How can a binder cover an oily patch of protein surface while also accommodating the polar groups around it? That is the problem posed by the target, a KfrA N-terminal DNA-binding domain-containing protein from Shewanella, whose mostly helical site mixes isoleucine, methionine, proline, valine and leucine with lysine and glutamine. All structures and outcomes described here are computed predictions, plausible but untested by experiment.

Target sequence: MSQIEQVIAAAKSIAIKGHTPTIALIKSRVGKLPMPAIVQGLQQFKAIPQSEWKNIADVNLDAENADNTPQPTIEELLSNQKTMQQHIQALTDRVTELEKLLTPKAK

Starting minibinder, 89 residues: SPMLPIMATFVEMVIEEGLPDSYIREFAWEMVGMGEDPRVYSREIYNGITDPVLKRKAARVLRKLEKAYDRALADYRAGRGPAAANNHN

Co-folded model of the target and the binder:
Amino acid sequence: MSQIEQVIAAAKSIAIKGHTPTIALIKSRVGKLPMPAIVQGLQQFKAIPQSEWKNIADVNLDAENADNTPQPTIEELLSNQKTMQQHIQALTDRVTELEKLLTPKAK
Amino acid sequence: SPMLPIMATFVEMVIEEGLPDSYIREFAWEMVGMGEDPRVYSREIYNGITDPVLKRKAARVLRKLEKAYDRALADYRAGRGPAAANNHN
Repeated sequence: MSQIEQVIAAAKSIAIKGHTPTIALIKSRVGKLPMPAIVQGLQQFKAIPQSEWKNIADVNLDAENADNTPQPTIEELLSNQKTMQQHIQALTDRVTELEKLLTPKAK
Repeated sequence: SPMLPIMATFVEMVIEEGLPDSYIREFAWEMVGMGEDPRVYSREIYNGITDPVLKRKAARVLRKLEKAYDRALADYRAGRGPAAANNHN
């Protein structure tokens, strides 16, 4: 189950009990998820009409791997790819700087 | 940009929930990881708020996010990762 789907399910579980789904309440249930994913999932939940909340899958938020249905929007996939490329670039720069400090080796 | 509505919503939620600054710092670290400078979006978010009370509160949150981004970016360039920083804020 995707991060966004986990957030939407948590928001639904809060809302059906009569509470307002907030970042703090959602984070208490899915605290390992990144803050932008929590915000985005709550945005998407708010766009779902209340009449359709029964169609939202209930999930047990036990340590579920997202190995099954990673189908975010194409825009989310492109953003994730860009983020990973930037992280790789930043880590490469750090490794290069560290190698310079230790010794310039031709390996 | 997909970051604009996400950041705008985060700012509103910080105000509405009264979230502590630690949430702003965590969001800033995620923006560093995405390569997204919050200053790119701050003016449009600020200008999009019509209620003057919310507008003043949003300005404060935006300034805090920008400062948190600068600190997170400096830490990132110095080799401190977000996981280590979360425990040592």

The binder meets this site mainly with its first two helices. Each design mutates the parent sequence, the best binder so far, and is compared with it.

## Design 1

What happens when L19V+E30L shortens a loop residue and removes a charge from helix 2?

Prediction: A large loss in binding. In the parent sequence, binder Leu19 touches target Ile23, and binder Glu30 lies against target Pro34 and Pro36. The mutant cannot be placed reliably on the target, so neither mutation can be singled out.

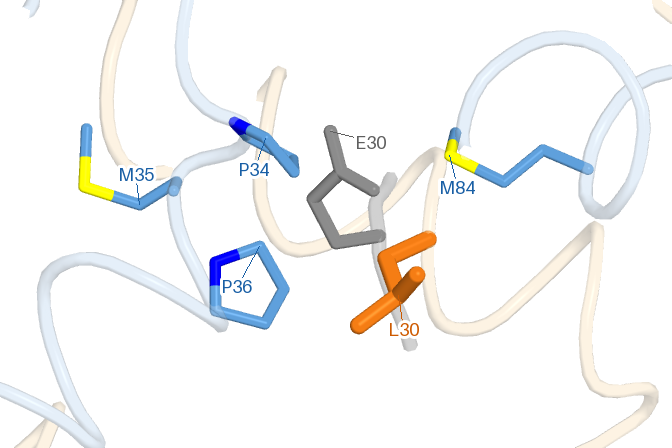
E30L near target Pro34, Met35 and Pro36, with the old side chain gray, the new one orange and target residues blue. Each close-up shows one of several predicted models, with close polar atoms joined by dashes; the discussion ignores those that don't recur across predictions.

## Design 2

What if E30G removes that glutamate side chain altogether?

Prediction: This design comes out ahead and becomes the parent sequence. Where Glu30 rested on two target prolines, Gly30 only grazes Pro36. The binder shifts, its Phe27 reaching target Val39 while its Glu17 stops packing against target Ile23. A long, charged side chain may be a poor neighbour for the nonpolar proline rings.

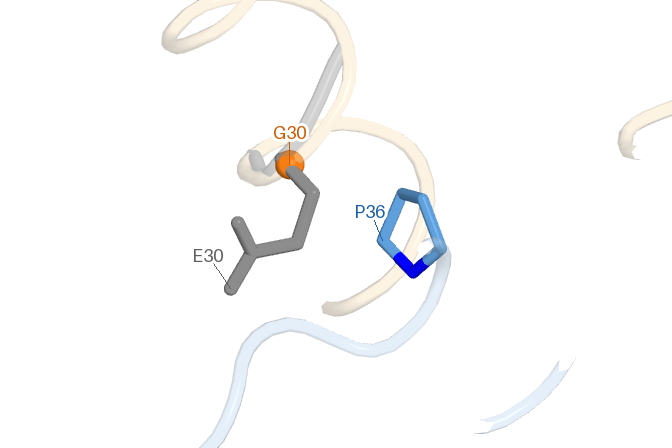
E30G beside target Pro36, with the old binder overlaid on the new pose.

## Design 3

How does the binder fare with T9M+E26Y, which makes two polar positions more hydrophobic?

Prediction: Binding is much weaker, with no dependable placement. Binder Thr9 originally touches target Val39 and hydrogen-bonds to Gln43, while binder Glu26 forms a salt bridge with target Lys27. Methionine lacks the hydroxyl and tyrosine the charge, so either loss could contribute.

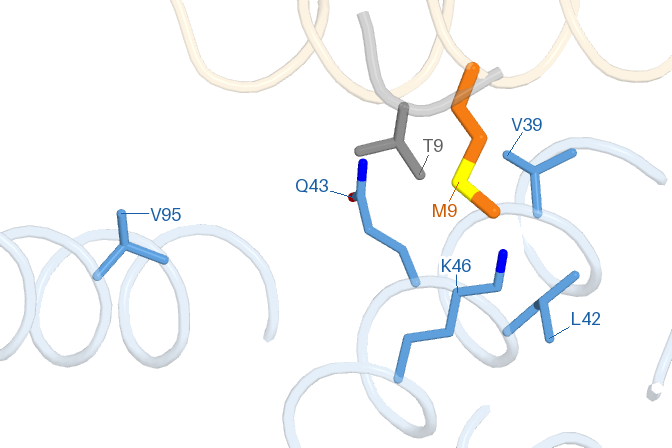
T9M near target Val39, Leu42, Gln43 and Lys46.

## Design 4

Can arginine stand in for a helix 2 tyrosine, as in Y23R?

Prediction: This is a poorer binder. Binder Tyr23 spans target Ile23, Ala24, Lys27 and Met35. In a shifted pose, Arg23 keeps only the last two and brings its positive charge close to the lysine's. Lost packing and repulsion probably both count against it.

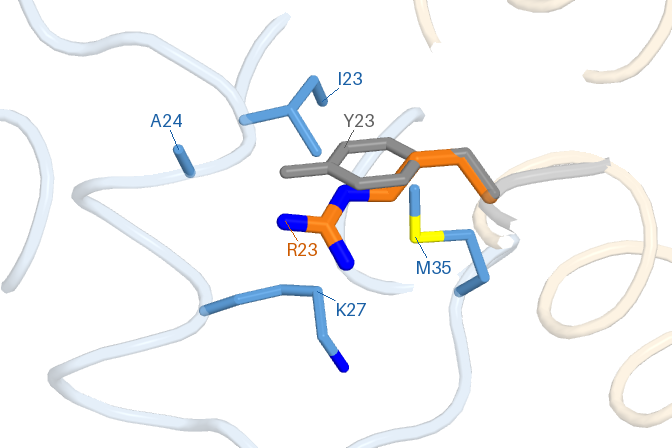
Y23R among target Ile23, Ala24, Lys27 and Met35.

## Design 5

What do two tryptophans, G30W+T50W, do to binding?

Prediction: The design falls far behind, and no reliable complex emerges. Binder Gly30 sits close to target Pro36, where a double ring may not fit. Binder Thr50, in a loop, has no consistent target contact, although its mutation could also matter.

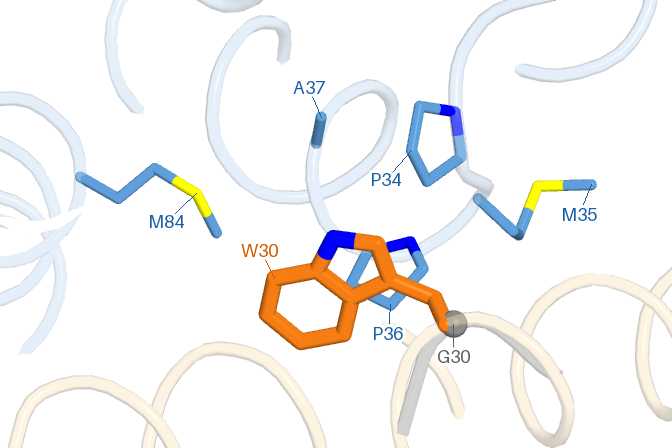
G30W overlaid on the earlier pose, near target Pro34, Met35, Pro36 and Ala37.

## Design 6

How does helix 1 respond to the branched side chains of P5V+F10I?

Prediction: Binding is reduced. Binder Phe10 covers target Met35 and Val39, whereas Ile10 reaches only Val39, and the pose changes. Binder Val5 brushes target Ile88 and Leu91, where Pro5 had no regular partner. Losing the ring's contact with methionine is a plausible cause, though it is not tested alone.

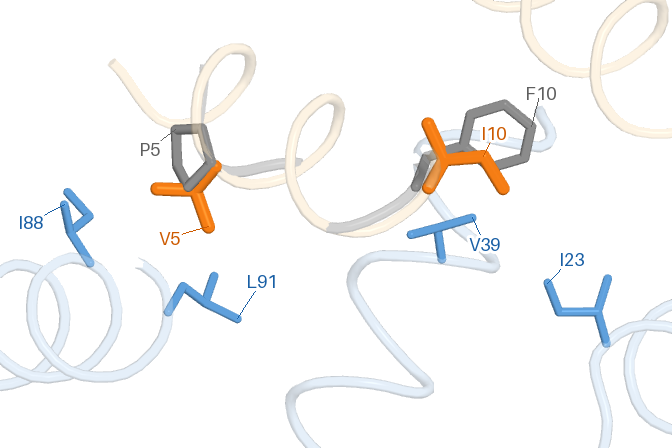
P5V+F10I with target Ile23, Val39, Ile88 and Leu91.

## Design 7

Does P2W, at the start of helix 1, make a difference?

Prediction: It brings a loss in binding. Neither proline nor tryptophan holds a lasting target contact here, and neighbouring binder Met3 gains one with target Pro36. The contacts do not explain this result.

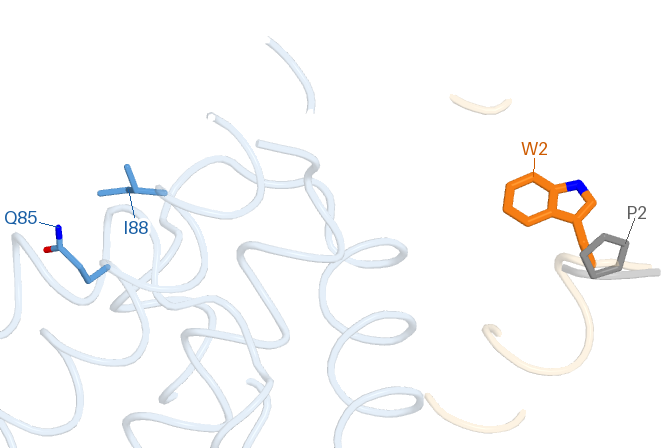
P2W with target Gln85 and Ile88.

## Design 8

What follows from M13P+F27Y, one mutation in each interface helix?

Prediction: Binding is greatly reduced, and the binder's position becomes uncertain. In the parent sequence, binder Met13 contacts target Ile23 and Leu42, and binder Phe27 contacts target Met35, Pro36 and Val39. Proline tends to break a helix, and tyrosine brings a hydroxyl to a nonpolar surface. Either could be responsible.

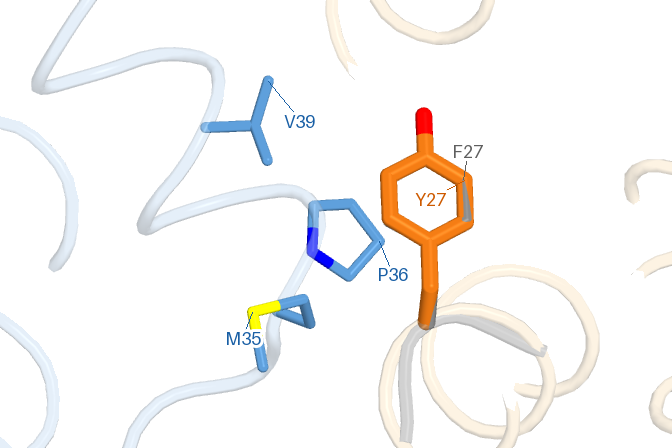
F27Y overlaid on the earlier pose, beside target Met35, Pro36 and Val39.

## Design 9

What about M13F+G30S, with a ring in helix 1 and a small side chain in helix 2?

Prediction: Binding is stronger, and both mutations enter the parent sequence. Binder Phe13 keeps methionine's contacts with target Ile23 and Leu42 and adds Val39. Binder Ser30 sits more fully against target Pro36 than glycine did.

As the pose adjusts, binder Glu17 regains its packing with target Ile23, while binder Ile6 and Phe27 leave target Val39 and binder Met34 leaves target Pro36. The ring may fill the hydrophobic patch better, but the two mutations cannot be credited separately.

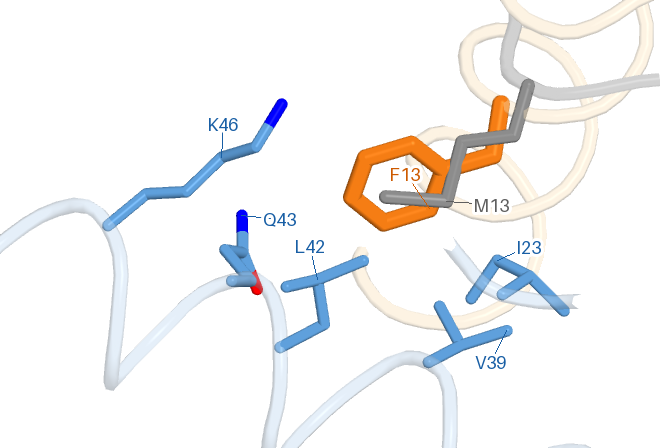
M13F among target Ile23, Val39, Leu42, Gln43 and Lys46.

## Design 10

Does the larger aromatic side chain of Y23W suit helix 2?

Prediction: The design comes out behind. Like tyrosine, binder Trp23 touches target Ile23, Ala24, Lys27 and Met35, but the binder moves and its Glu26 loses contact with target Met35. The extra bulk seems to disturb the fit without reaching new partners.

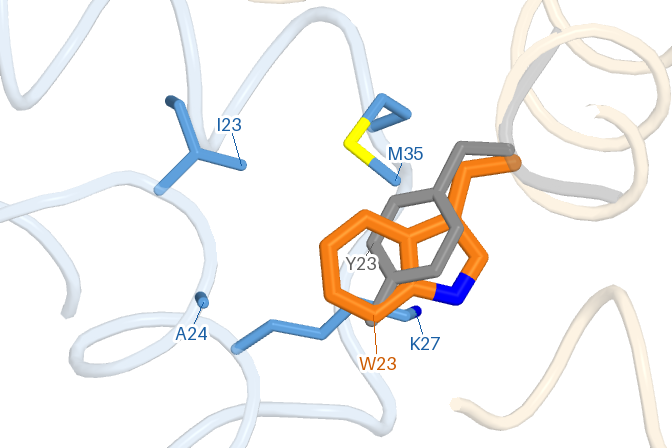
Y23W beside target Ile23, Ala24, Lys27 and Met35.

## Design 11

What happens when E17Q+Y23F removes a charge and a hydroxyl?

Prediction: Binding is improved, and both mutations are carried forward. In helix 1, binder Gln17 keeps glutamate's contact with target Thr22 and its hydrogen bond to the target Ile23 backbone, though it no longer packs against Ile23. Binder Phe23 retains tyrosine's partners. Both new side chains may shed water more cheaply on binding, but their separate contributions are unknown.

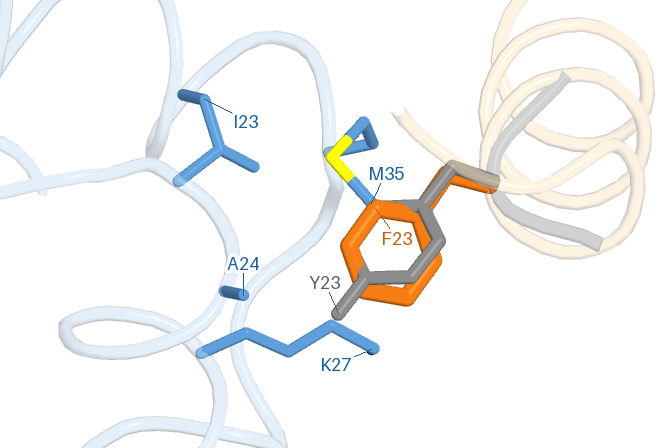
Y23F with target Ile23, Ala24, Lys27 and Met35.

## Design 12

How do the same positions respond to Q17S+F23R?

Prediction: The result is a far poorer binder, with no trustworthy pose. Serine may be too short for binder Gln17's hydrogen bond to the target backbone. Arginine replaces a ring beside target Lys27 with a like charge, a substitution resembling the unfavourable one in Design 4.

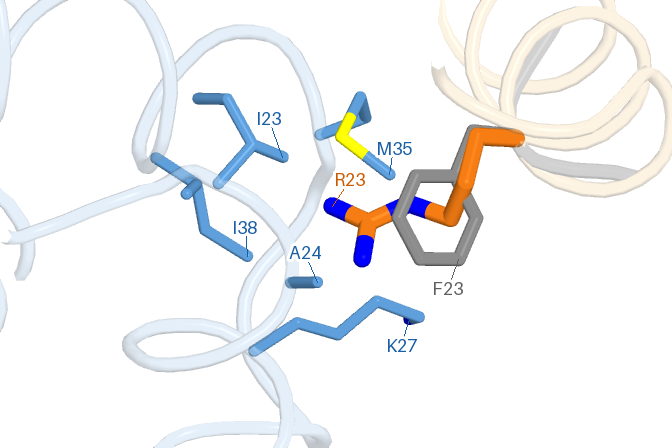
F23R overlaid on the earlier pose, near target Ile23, Ala24, Lys27 and Met35.

## Design 13

Can a smaller hydrophobic residue serve in helix 1, as in F13V?

Prediction: Binding is much weaker. In the current parent sequence, binder Phe13 reaches target Ile23, Val39, Leu42 and Lys46. Valine keeps only Ile23, and the pose shifts. This single mutation suggests that the position needs reach as well as hydrophobicity.

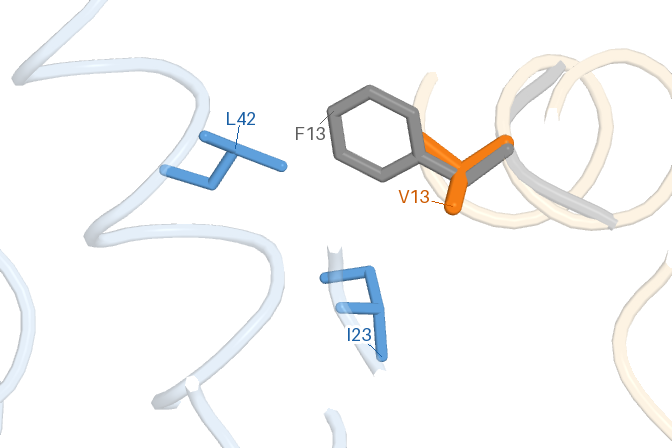
F13V with target Ile23 and Leu42.

## Design 14

What comes of exchanging two phenylalanines through F13H+F23L?

Prediction: A large loss in binding, leaving no credible placement. The two original rings flank target Ile23, one extending toward Leu42 and the other toward Met35. Histidine is more polar and leucine lacks a broad, flat face, so either may cover this surface less well.

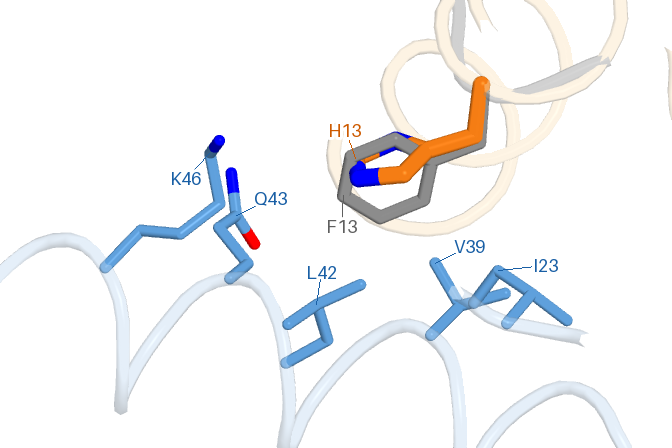
F13H overlaid on the earlier pose, near target Ile23, Val39, Leu42 and Lys46.

## Design 15

With target Lys46 nearby, what does the negative charge of F13D do?

Prediction: The design comes out far behind. Of the ring's target partners, binder Asp13 keeps only Ile23, and it forms no salt bridge with Lys46. The binder moves, and its Gln17 loses the hydrogen bond to the target backbone. A short carboxylate is probably costly against so oily a patch.

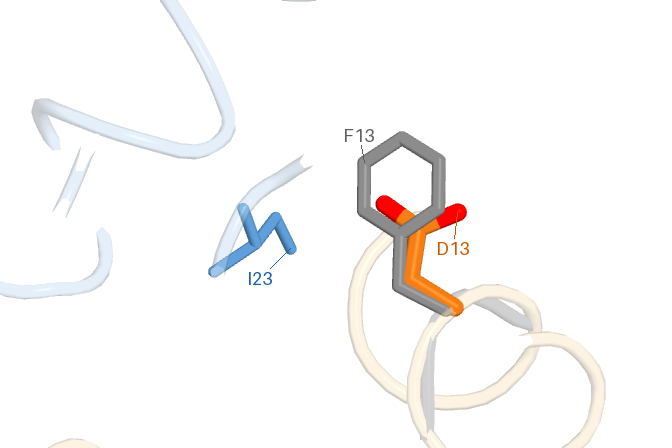
F13D beside target Ile23.

## Design 16

What is the effect of G33M+R80K, in helix 2 and a later loop?

Prediction: Binding is essentially unchanged, and the parent sequence is kept. Neither position contacts the target consistently before or after mutation, which probably explains the tolerance.

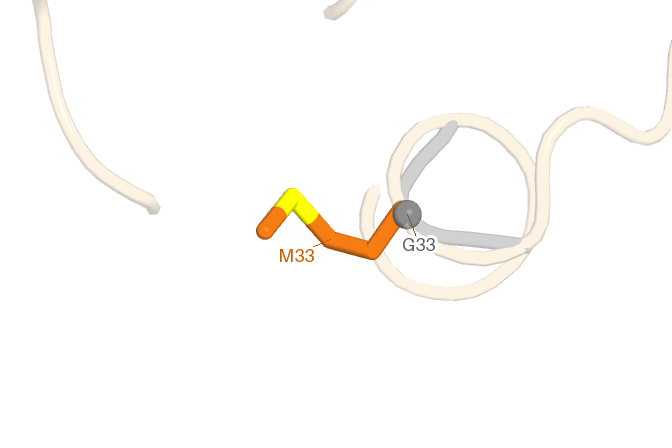
G33M, with no target residue near enough to be drawn.

## The resulting binder

The best sequence is Design 11, which differs from the start by M13F+E17Q+Y23F+E30S. It is a far better predicted binder than the starting sequence, and its interface is modelled with confidence.

Final sequence: SPMLPIMATFVEFVIEQGLPDSFIREFAWSMVGMGEDPRVYSREIYNGITDPVLKRKAARVLRKLEKAYDRALADYRAGRGPAAANNHN

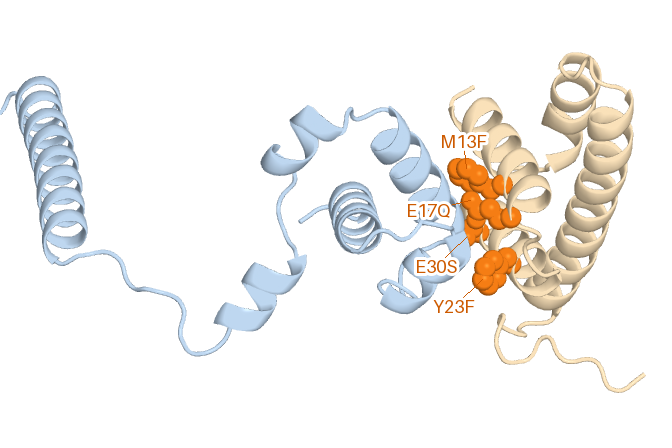
The final complex, with the target pale blue, the binder pale orange and side chains that differ from the start as orange spheres.

The predictions favour a group of phenylalanines over the target's hydrophobic surface. Binder Phe13 covers target Ile23, Val39, Leu42 and Lys46, and valine or aspartate there is strongly disfavoured. Binder Phe23 spans target Ile23, Ala24, Lys27 and Met35, where a single aromatic ring fares better than tryptophan or arginine. Binder Phe10 and Phe27 also meet target Met35, with binder Ile6 and Leu19 extending the nonpolar contact.

Around this core, the favoured design keeps specific polar partners: binder Thr9 with target Gln43, binder Gln17 with the backbone of target Ile23, and binder Glu26 with target Lys27. A small residue appears to suit binder position 30, beside target Pro36. Bulk there, proline at position 13 and removal of those polar partners all look best avoided, although that evidence comes from paired mutations.